# Substitutions in a minibinder directed at Curtobacterium shikimate kinase

The target was shikimate kinase from Curtobacterium: MRPLILSGGPAVGKTTCARALAVTQERAAYLDGDDIRQLVVSGAATPWSGPEGQAQHELAARNTAALARNLLADGFTVTASDVVTAEVLPVYRAQLPECFIVHLAIGLDEARARATTRPVYITDEEFELLHRITATPPAVDLVIDVSGMTVEEQVDRIRDAWAGATPGVR

The starting design was an 82-residue minibinder: SAALERARNALETAQEQGRVDSEEMRRELAKAIAVGKDAVPIERQLRVLERVQADYRAGDLDEHDMRRHVRQVARRLLPLVQ

Backbone model:
Amino acid sequence: MRPLILSGGPAVGKTTCARALAVTQERAAYLDGDDIRQLVVSGAATPWSGPEGQAQHELAARNTAALARNLLADGFTVTASDVVTAEVLPVYRAQLPECFIVHLAIGLDEARARATTRPVYITDEEFELLHRITATPPAVDLVIDVSGMTVEEQVDRIRDAWAGATPGVR
Amino acid sequence: SAALERARNALETAQEQGRVDSEEMRRELAKAIAVGKDAVPIERQLRVLERVQADYRAGDLDEHDMRRHVRQVARRLLPLVQ
């Protein structure tokens, strides 16, 4: 399986789906982009907070790719979640060229409704900003509109696309 | 000022430990507001912190995730008290 990167705005389900897909595999790891960014314990900057935040987001993408390469070399399947912006995409294309990047798209109102039952611990202002930043994804491999989908439906749709992205019969 | 230094120290501790007393943090950040820092973004982040802790107490958030979110809130607050 190609390493899978799930992207999207807040409350779209990228973390939940990436973890669920990893658990279905015999030997797999899930890499959480937020956890990777939190390795920086001093001097941290949020990804949307100017040039240092952008630089640290790109650094986190390089770290995610490095861990993925190690896991793949050891025979593990890899899924990850990250916010893949126009600035981050080239990092993945350079550092993990075999990855399959799927962007999950949703409207703001439905994203907010999902957040009432599965909280996203950011301010309303940060929610809207991150949604706006991710509304127009860069040239990823696939964009899925998840409007009206349950988590199970999202997982099934992503699994089918992920399986079909592997070269060969079908 | 001494108020800003105390607020920064409390936030750095919260970032390091992944835990904080939200009432104590509210008191320290109120002092930063009193010396001129913008109350609106500070209050918004404090409400997120209080929700994290409320969900942890309710059993809807485990300790690992609670600590992760406390650290994220502290990181967002630090520039507001610089």

The site had two main regions. In one, a target loop carrying Tyr121, Ile122 and Thr123 led into the acidic Glu125 and Glu126. In the other, a target helix presented Asp34, Asp35 and Gln38, followed by a loop containing Val40, Val41 and Ala44. Binder helices 3 and 4 gathered around the tyrosine, while helices 1 and 4 reached the second region.

All structures were modeled, and the effects on binding are estimates that have not been tested by experiment. Each step was made from, and compared with, the current lead, initially the starting design.

## Step 1: Arg44Glu and Val48Thr

Both substitutions lay in binder helix 3, where Arg44 formed a salt bridge with target Glu125 and Val48 rested against target Tyr121, Ile122 and Thr123. The predicted effect was negative, and the pair was dropped. Glu44 brought like charge near Glu125, and Thr48 touched only Tyr121. Repulsion, poorer nonpolar packing or both may have been responsible.

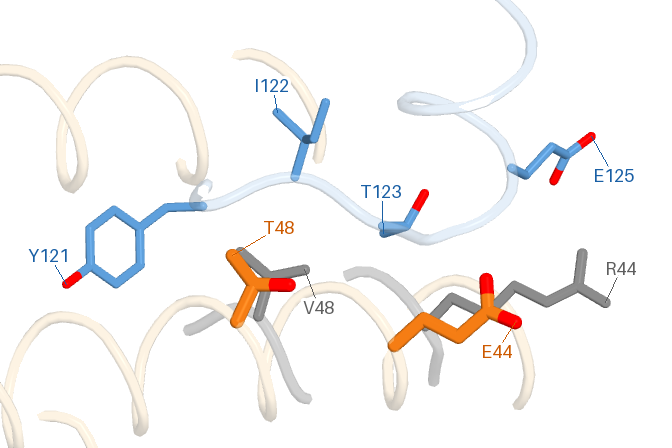
Val48Thr and Arg44Glu, with old side chains in gray, new ones in orange, and target Tyr121, Ile122, Thr123 and Glu125 in blue. These views use one predicted model apiece and draw its polar contacts as dashes; the text goes by what most predictions agree on, which may be fewer bonds.

## Step 2: Gln15Tyr and Leu61Thr

Gln15, in binder helix 1, hydrogen-bonded to the backbone of target Val41, and Leu61, in a binder loop, lay against target Tyr121. Replacing them with tyrosine and threonine was strongly disfavored by the calculation. The variant could not be placed reliably, so its contacts were unknown, although both regions of the site may have been disturbed.

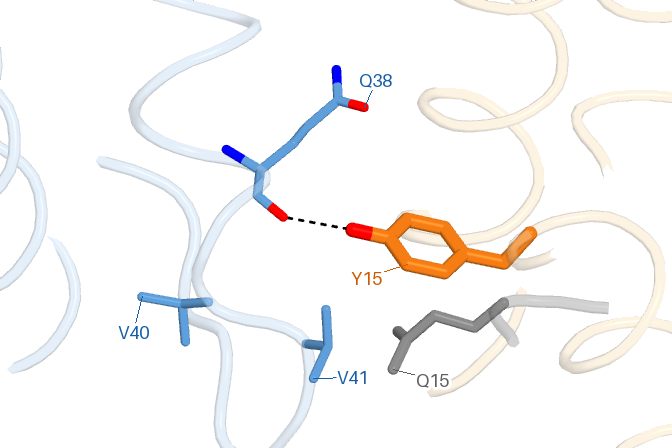
Gln15Tyr beside target Gln38, Val40 and Val41.

## Step 3: Arg51Phe and Arg71Lys

This step replaced binder Arg51, which leaned on target Tyr121 from helix 3, and Arg71, which grazed target Gln38 from helix 4. Predicted affinity decreased sharply. No dependable complex emerged to explain the loss. Phenylalanine was the more drastic chemical change, but its effect was not isolated.

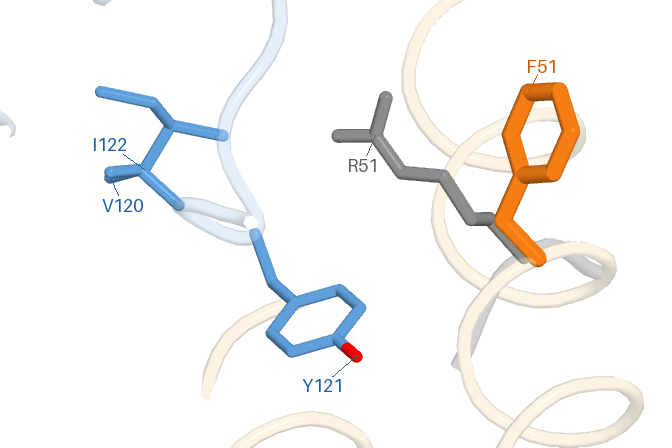
Arg51Phe overlaid on the earlier design's pose, with target Val120, Tyr121 and Ile122.

## Step 4: Arg44His

Binder Arg44, the salt-bridge partner of target Glu125, became histidine. Predicted affinity was essentially unchanged, and the starting design remained the current lead. His44 lay against target Thr123 instead, suggesting that the salt bridge was dispensable or that the new packing compensated for it.

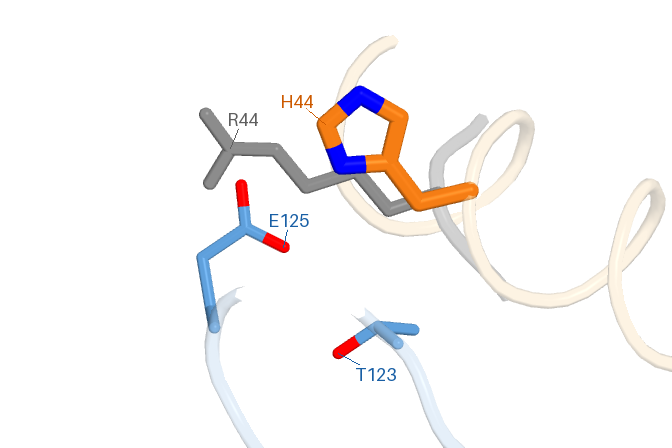
Arg44His with target Thr123 and Glu125.

## Step 5: Leu61Trp and Arg68Ser

Binder Leu61 touched target Tyr121. Arg68, in helix 4, formed salt bridges with target Asp34 and Asp35 and met Gln38 through packing and a backbone hydrogen bond. With tryptophan and serine in their places, the design was expected to be a much weaker binder. Its position on the target was uncertain. Serine could not supply the lost charge, and tryptophan may have crowded the tyrosine.

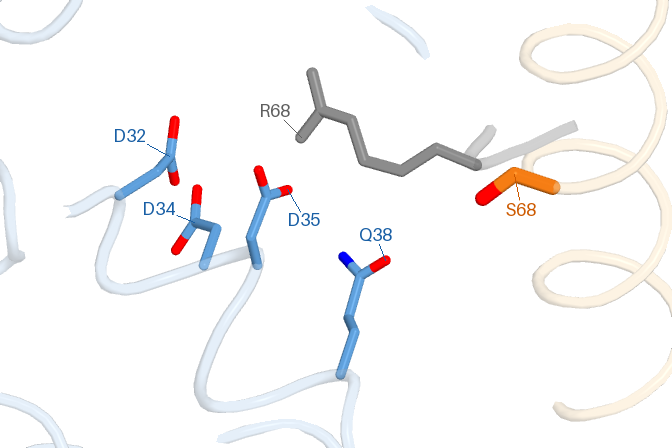
Arg68Ser with target Asp32, Asp34, Asp35 and Gln38.

## Step 6: Arg68Lys

Lysine replaced binder Arg68 opposite target Asp34, Asp35 and Gln38. The predicted effect was positive, and this variant became the current lead. Lys68 retained the arginine's interactions, packed against Asp34 and added a salt bridge to target Asp32. Its compact ammonium group probably fitted among the clustered carboxylates better than the broad, flat guanidinium of arginine.

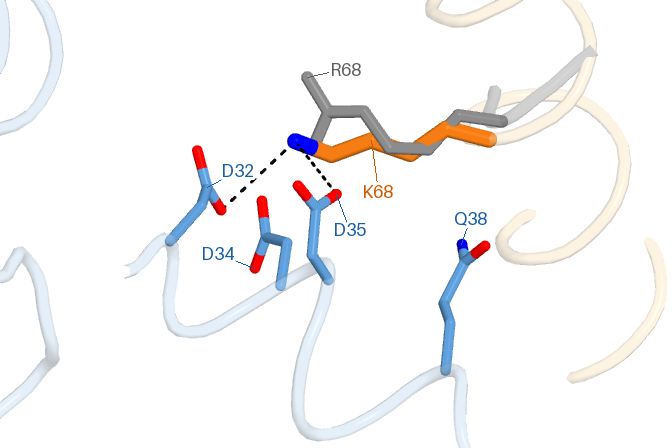
Arg68Lys with target Asp32, Asp34, Asp35 and Gln38.

## Step 7: Arg51Asn and Arg71Val

Binder Arg51 and Arg71, resting on target Tyr121 and Gln38 respectively, were both shortened. The calculation disfavored the pair. Val71 still reached Gln38, but Asn51 only brushed Tyr121, and binder Gln15 lost its hydrogen bond to target Val41. Asparagine may have been too short to cover the ring, although the valine could also have contributed.

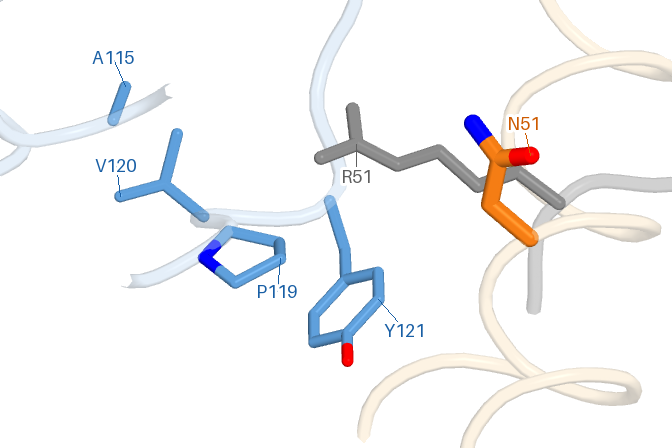
Arg51Asn near target Pro119, Val120 and Tyr121.

## Step 8: Arg44Ala and Asp55Ala

Alanine replaced two charged residues of binder helix 3. Arg44 had touched target Thr123 and paired with Glu125, while Asp55 had packed against target Tyr121 and hydrogen-bonded to it. Predicted affinity increased, and both substitutions joined Lys68 in the current lead.

Ala44 and Ala55 preserved the packing against Thr123 and Tyr121 without the polar interactions. Binder Arg51 and Arg75 gained hydrogen bonds to the target backbone at Val120 and Gln38 respectively, while binder Arg76 lost its bond to the Tyr121 backbone and met target Thr46. Smaller side chains may have let the binder settle differently, or avoided the cost of partly burying a charge. Neither alanine could be credited alone.

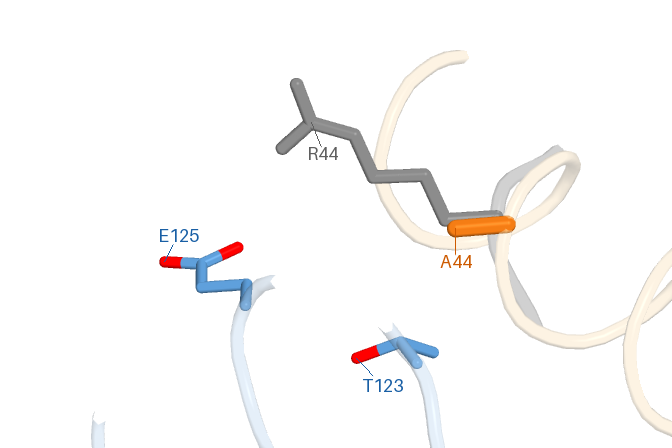
Arg44Ala with target Thr123 and Glu125.

## Step 9: Lys68Asn and His69Leu

These substitutions altered neighbors in binder helix 4: Lys68, now bridging target Asp32 and Asp35 and contacting Asp34 and Gln38, and His69, which bordered target Tyr121. The predicted effect was strongly negative, with no trustworthy binding geometry. As in step 5, removing the charge facing the aspartates was a plausible cause, confounded by a change beside the tyrosine.

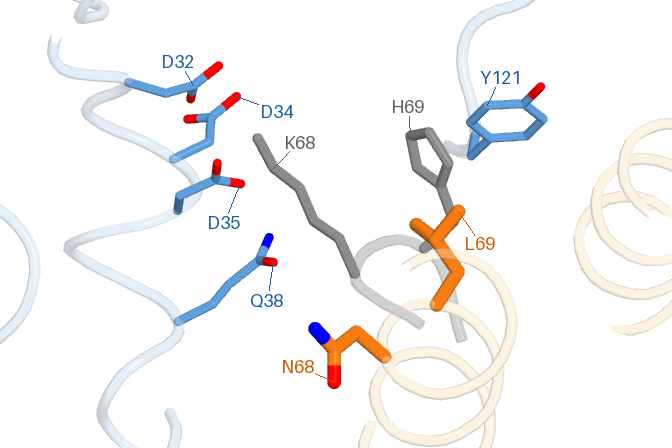
Lys68Asn and His69Leu with target Asp32, Asp34, Asp35, Gln38 and Tyr121.

## Step 10: Val52Tyr and Arg76Ile

Binder Val52 sat against target Tyr121, and Arg76, in helix 4, touched target Thr46 and Trp48 while pairing with Glu126. Introducing tyrosine and isoleucine greatly decreased predicted affinity. The arrangement of the complex was unresolved, but excess bulk at position 52 or loss of the salt bridge could have accounted for the result.

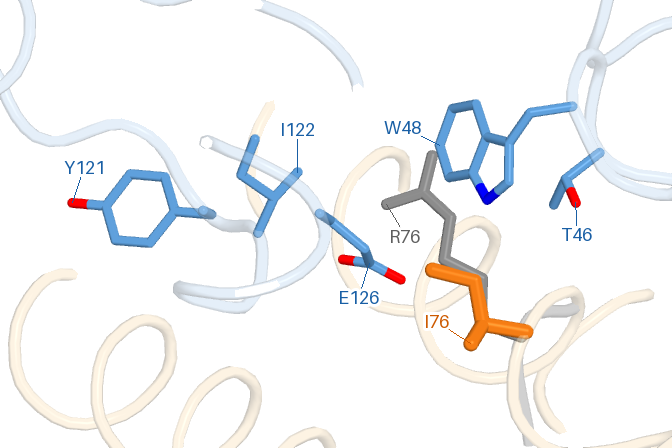
Arg76Ile overlaid on the earlier design's pose, with target Thr46, Trp48, Tyr121 and Glu126.

## Step 11: His64Ser

Serine replaced His64 of binder helix 4, which made only glancing contact with target Asp35. The variant was expected to be a weaker binder. Ser64 had no persistent partner, and other helix 4 contacts disappeared: Lys68 packing against target Asp34, Arg71 packing against target Gln38, and the Arg75 bond to the Gln38 backbone. Histidine may therefore have helped position this helix.

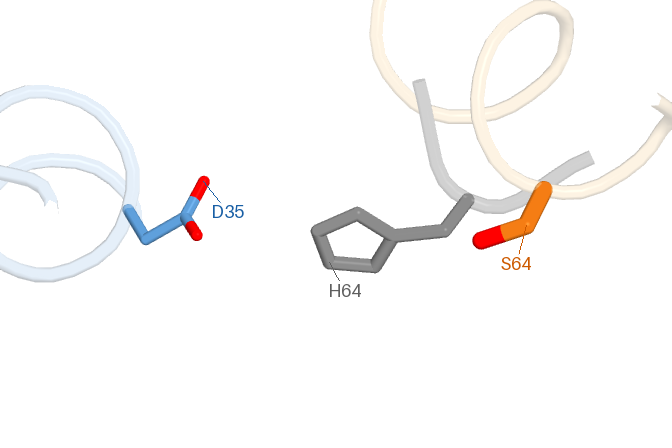
His64Ser beside target Asp35.

## Step 12: Gln15His and Arg51Trp

Binder Gln15 and Arg51 hydrogen-bonded to the target backbone at Val41 and Val120 respectively, and Arg51 also flanked target Tyr121. Their aromatic replacements were heavily disfavored by the calculation, which found no convincing placement. Rigid rings may have been unable to reproduce the bonds made by flexible polar side chains.

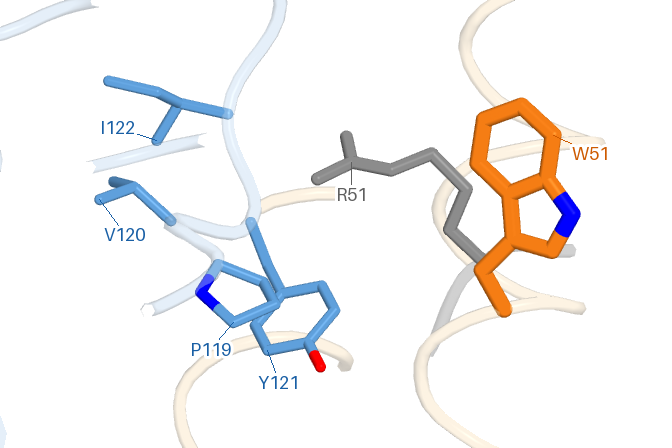
Arg51Trp overlaid on the earlier design's pose, with target Pro119, Val120, Tyr121 and Ile122.

## Step 13: Arg51Phe and Arg76Tyr

Aromatic residues replaced binder Arg51, which engaged target Val120 and Tyr121, and Arg76, which engaged target Thr46, Trp48 and Glu126. A large decrease in predicted affinity followed. The new contacts could not be assigned, but neither ring offered arginine's combination of flexibility and positive charge, which may have mattered here.

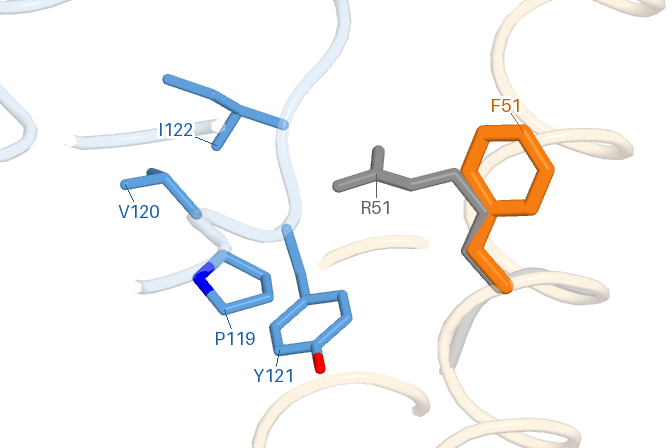
Arg51Phe overlaid on the earlier design's pose, with target Pro119, Val120, Tyr121 and Ile122.

## Step 14: Gln15Ile and His64Gln

Binder Gln15, bonded to the backbone of target Val41, became isoleucine, and His64, at the edge of target Asp35, became glutamine. The predicted effect was negative. Ile15 packed against Val41 without the hydrogen bond, and Gln64 made no lasting contact, although binder Arg76 gained packing against target Glu126. Given step 11, losing the histidine could have mattered as well as losing the bond.

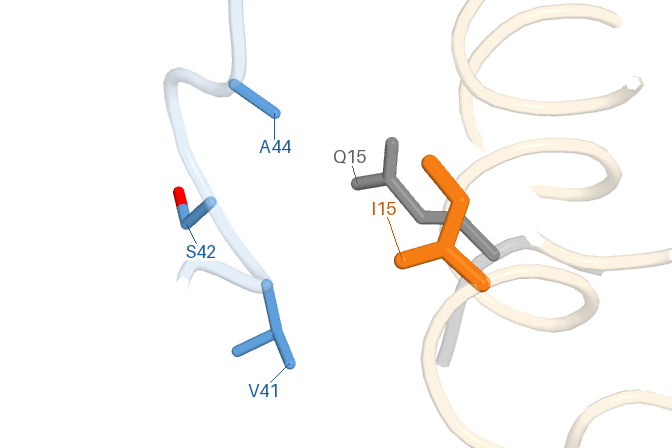
Gln15Ile with target Val41, Ser42 and Ala44.

## Step 15: Arg75Val

Valine replaced Arg75 of binder helix 4, which hydrogen-bonded to the target backbone at Gln38 and Val40 and lay against target Gln38 and Ala44. The calculation favored the substitution, and it was carried into the current lead.

Val75 nestled against target Ala44 and Ala45, small nonpolar residues suited to its methyl groups. Binder Gln72 gained a hydrogen bond to target Asp34, and Lys68 regained packing against target Gln38. Binder Arg76 left target Thr46 and Trp48 and recovered its bond to the Tyr121 backbone. Together, these adjustments apparently outweighed the lost hydrogen bonds.

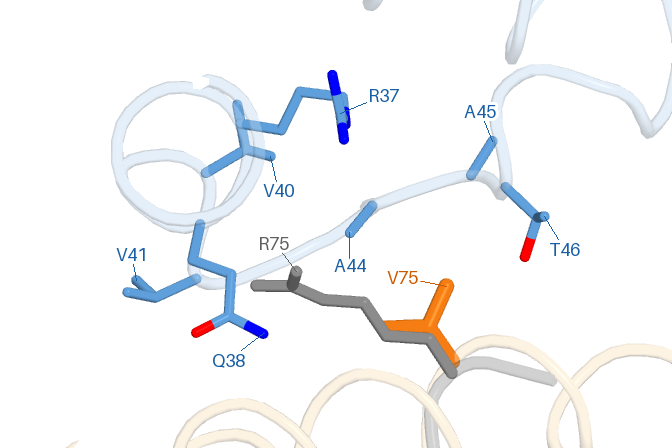
Arg75Val with target Gln38, Val40, Ala44 and Ala45.

## Step 16: Glu16Arg

This substitution reversed the charge of Glu16 in binder helix 1, a residue without a stable target contact. The predicted effect was neutral, and the current lead was retained. Arg16 merely skimmed target Val41, while binder Gln15 packed against Val41 and moved its hydrogen bond to the backbone of target Ala44. Position 16 was probably too peripheral for its charge to matter.

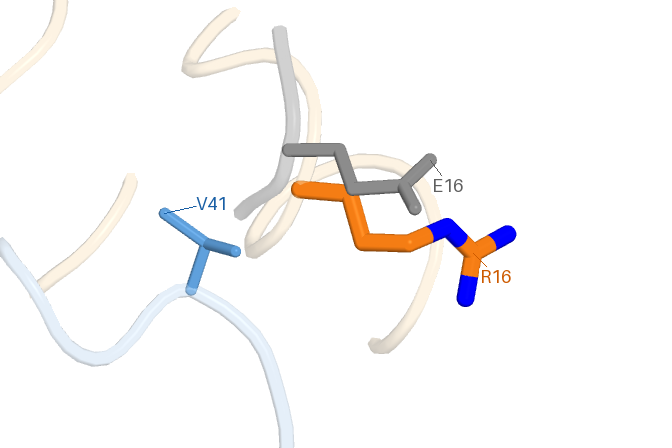
Glu16Arg beside target Val41.

## The final design and the target's preferences

The best design combined Arg44Ala, Asp55Ala, Arg68Lys and Arg75Val, and was expected to be a much stronger binder than the starting design, with a confidently modeled interface.

Its sequence was: SAALERARNALETAQEQGRVDSEEMRRELAKAIAVGKDAVPIEAQLRVLERVQAAYRAGDLDEHDMRKHVRQVAVRLLPLVQ

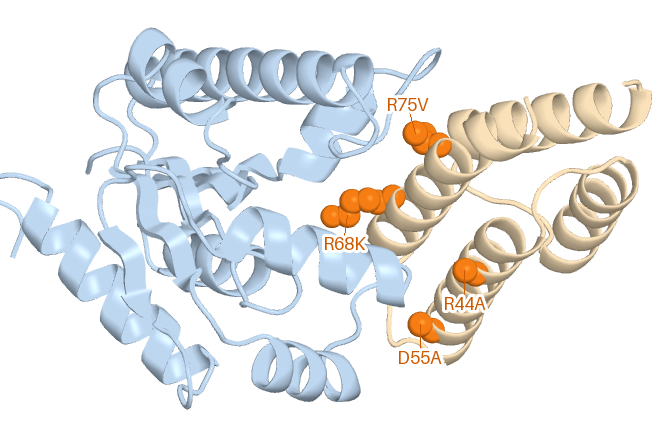
The final complex, with the target in pale blue, the binder in pale orange and the side chains that differ from the start as orange spheres.

The predictions favored a binder that surrounded target Tyr121 with aliphatic side chains (Val48, Val52, Ala55 and Leu61), together with His69 and Arg51. They also favored positive charge opposite the target's acids, with lysine at binder position 68 facing the aspartate cluster and Arg76 facing Glu126. Flexible donors at binder positions 15, 51 and 76 reached the target's loop backbones, while Gln45 and Gln72 bonded to target Glu126 and Asp34. Small nonpolar residues suited binder positions 44 and 75, and His64 was worth retaining despite its slight contact.

The calculations disfavored variants that removed the charge at binder position 68 or 76, replaced Gln15 or Arg51, or put bulky aromatics or small polar residues around target Tyr121. Because those changes were all made in pairs, the evidence against each was less direct than the evidence for Lys68, Val75 and His64.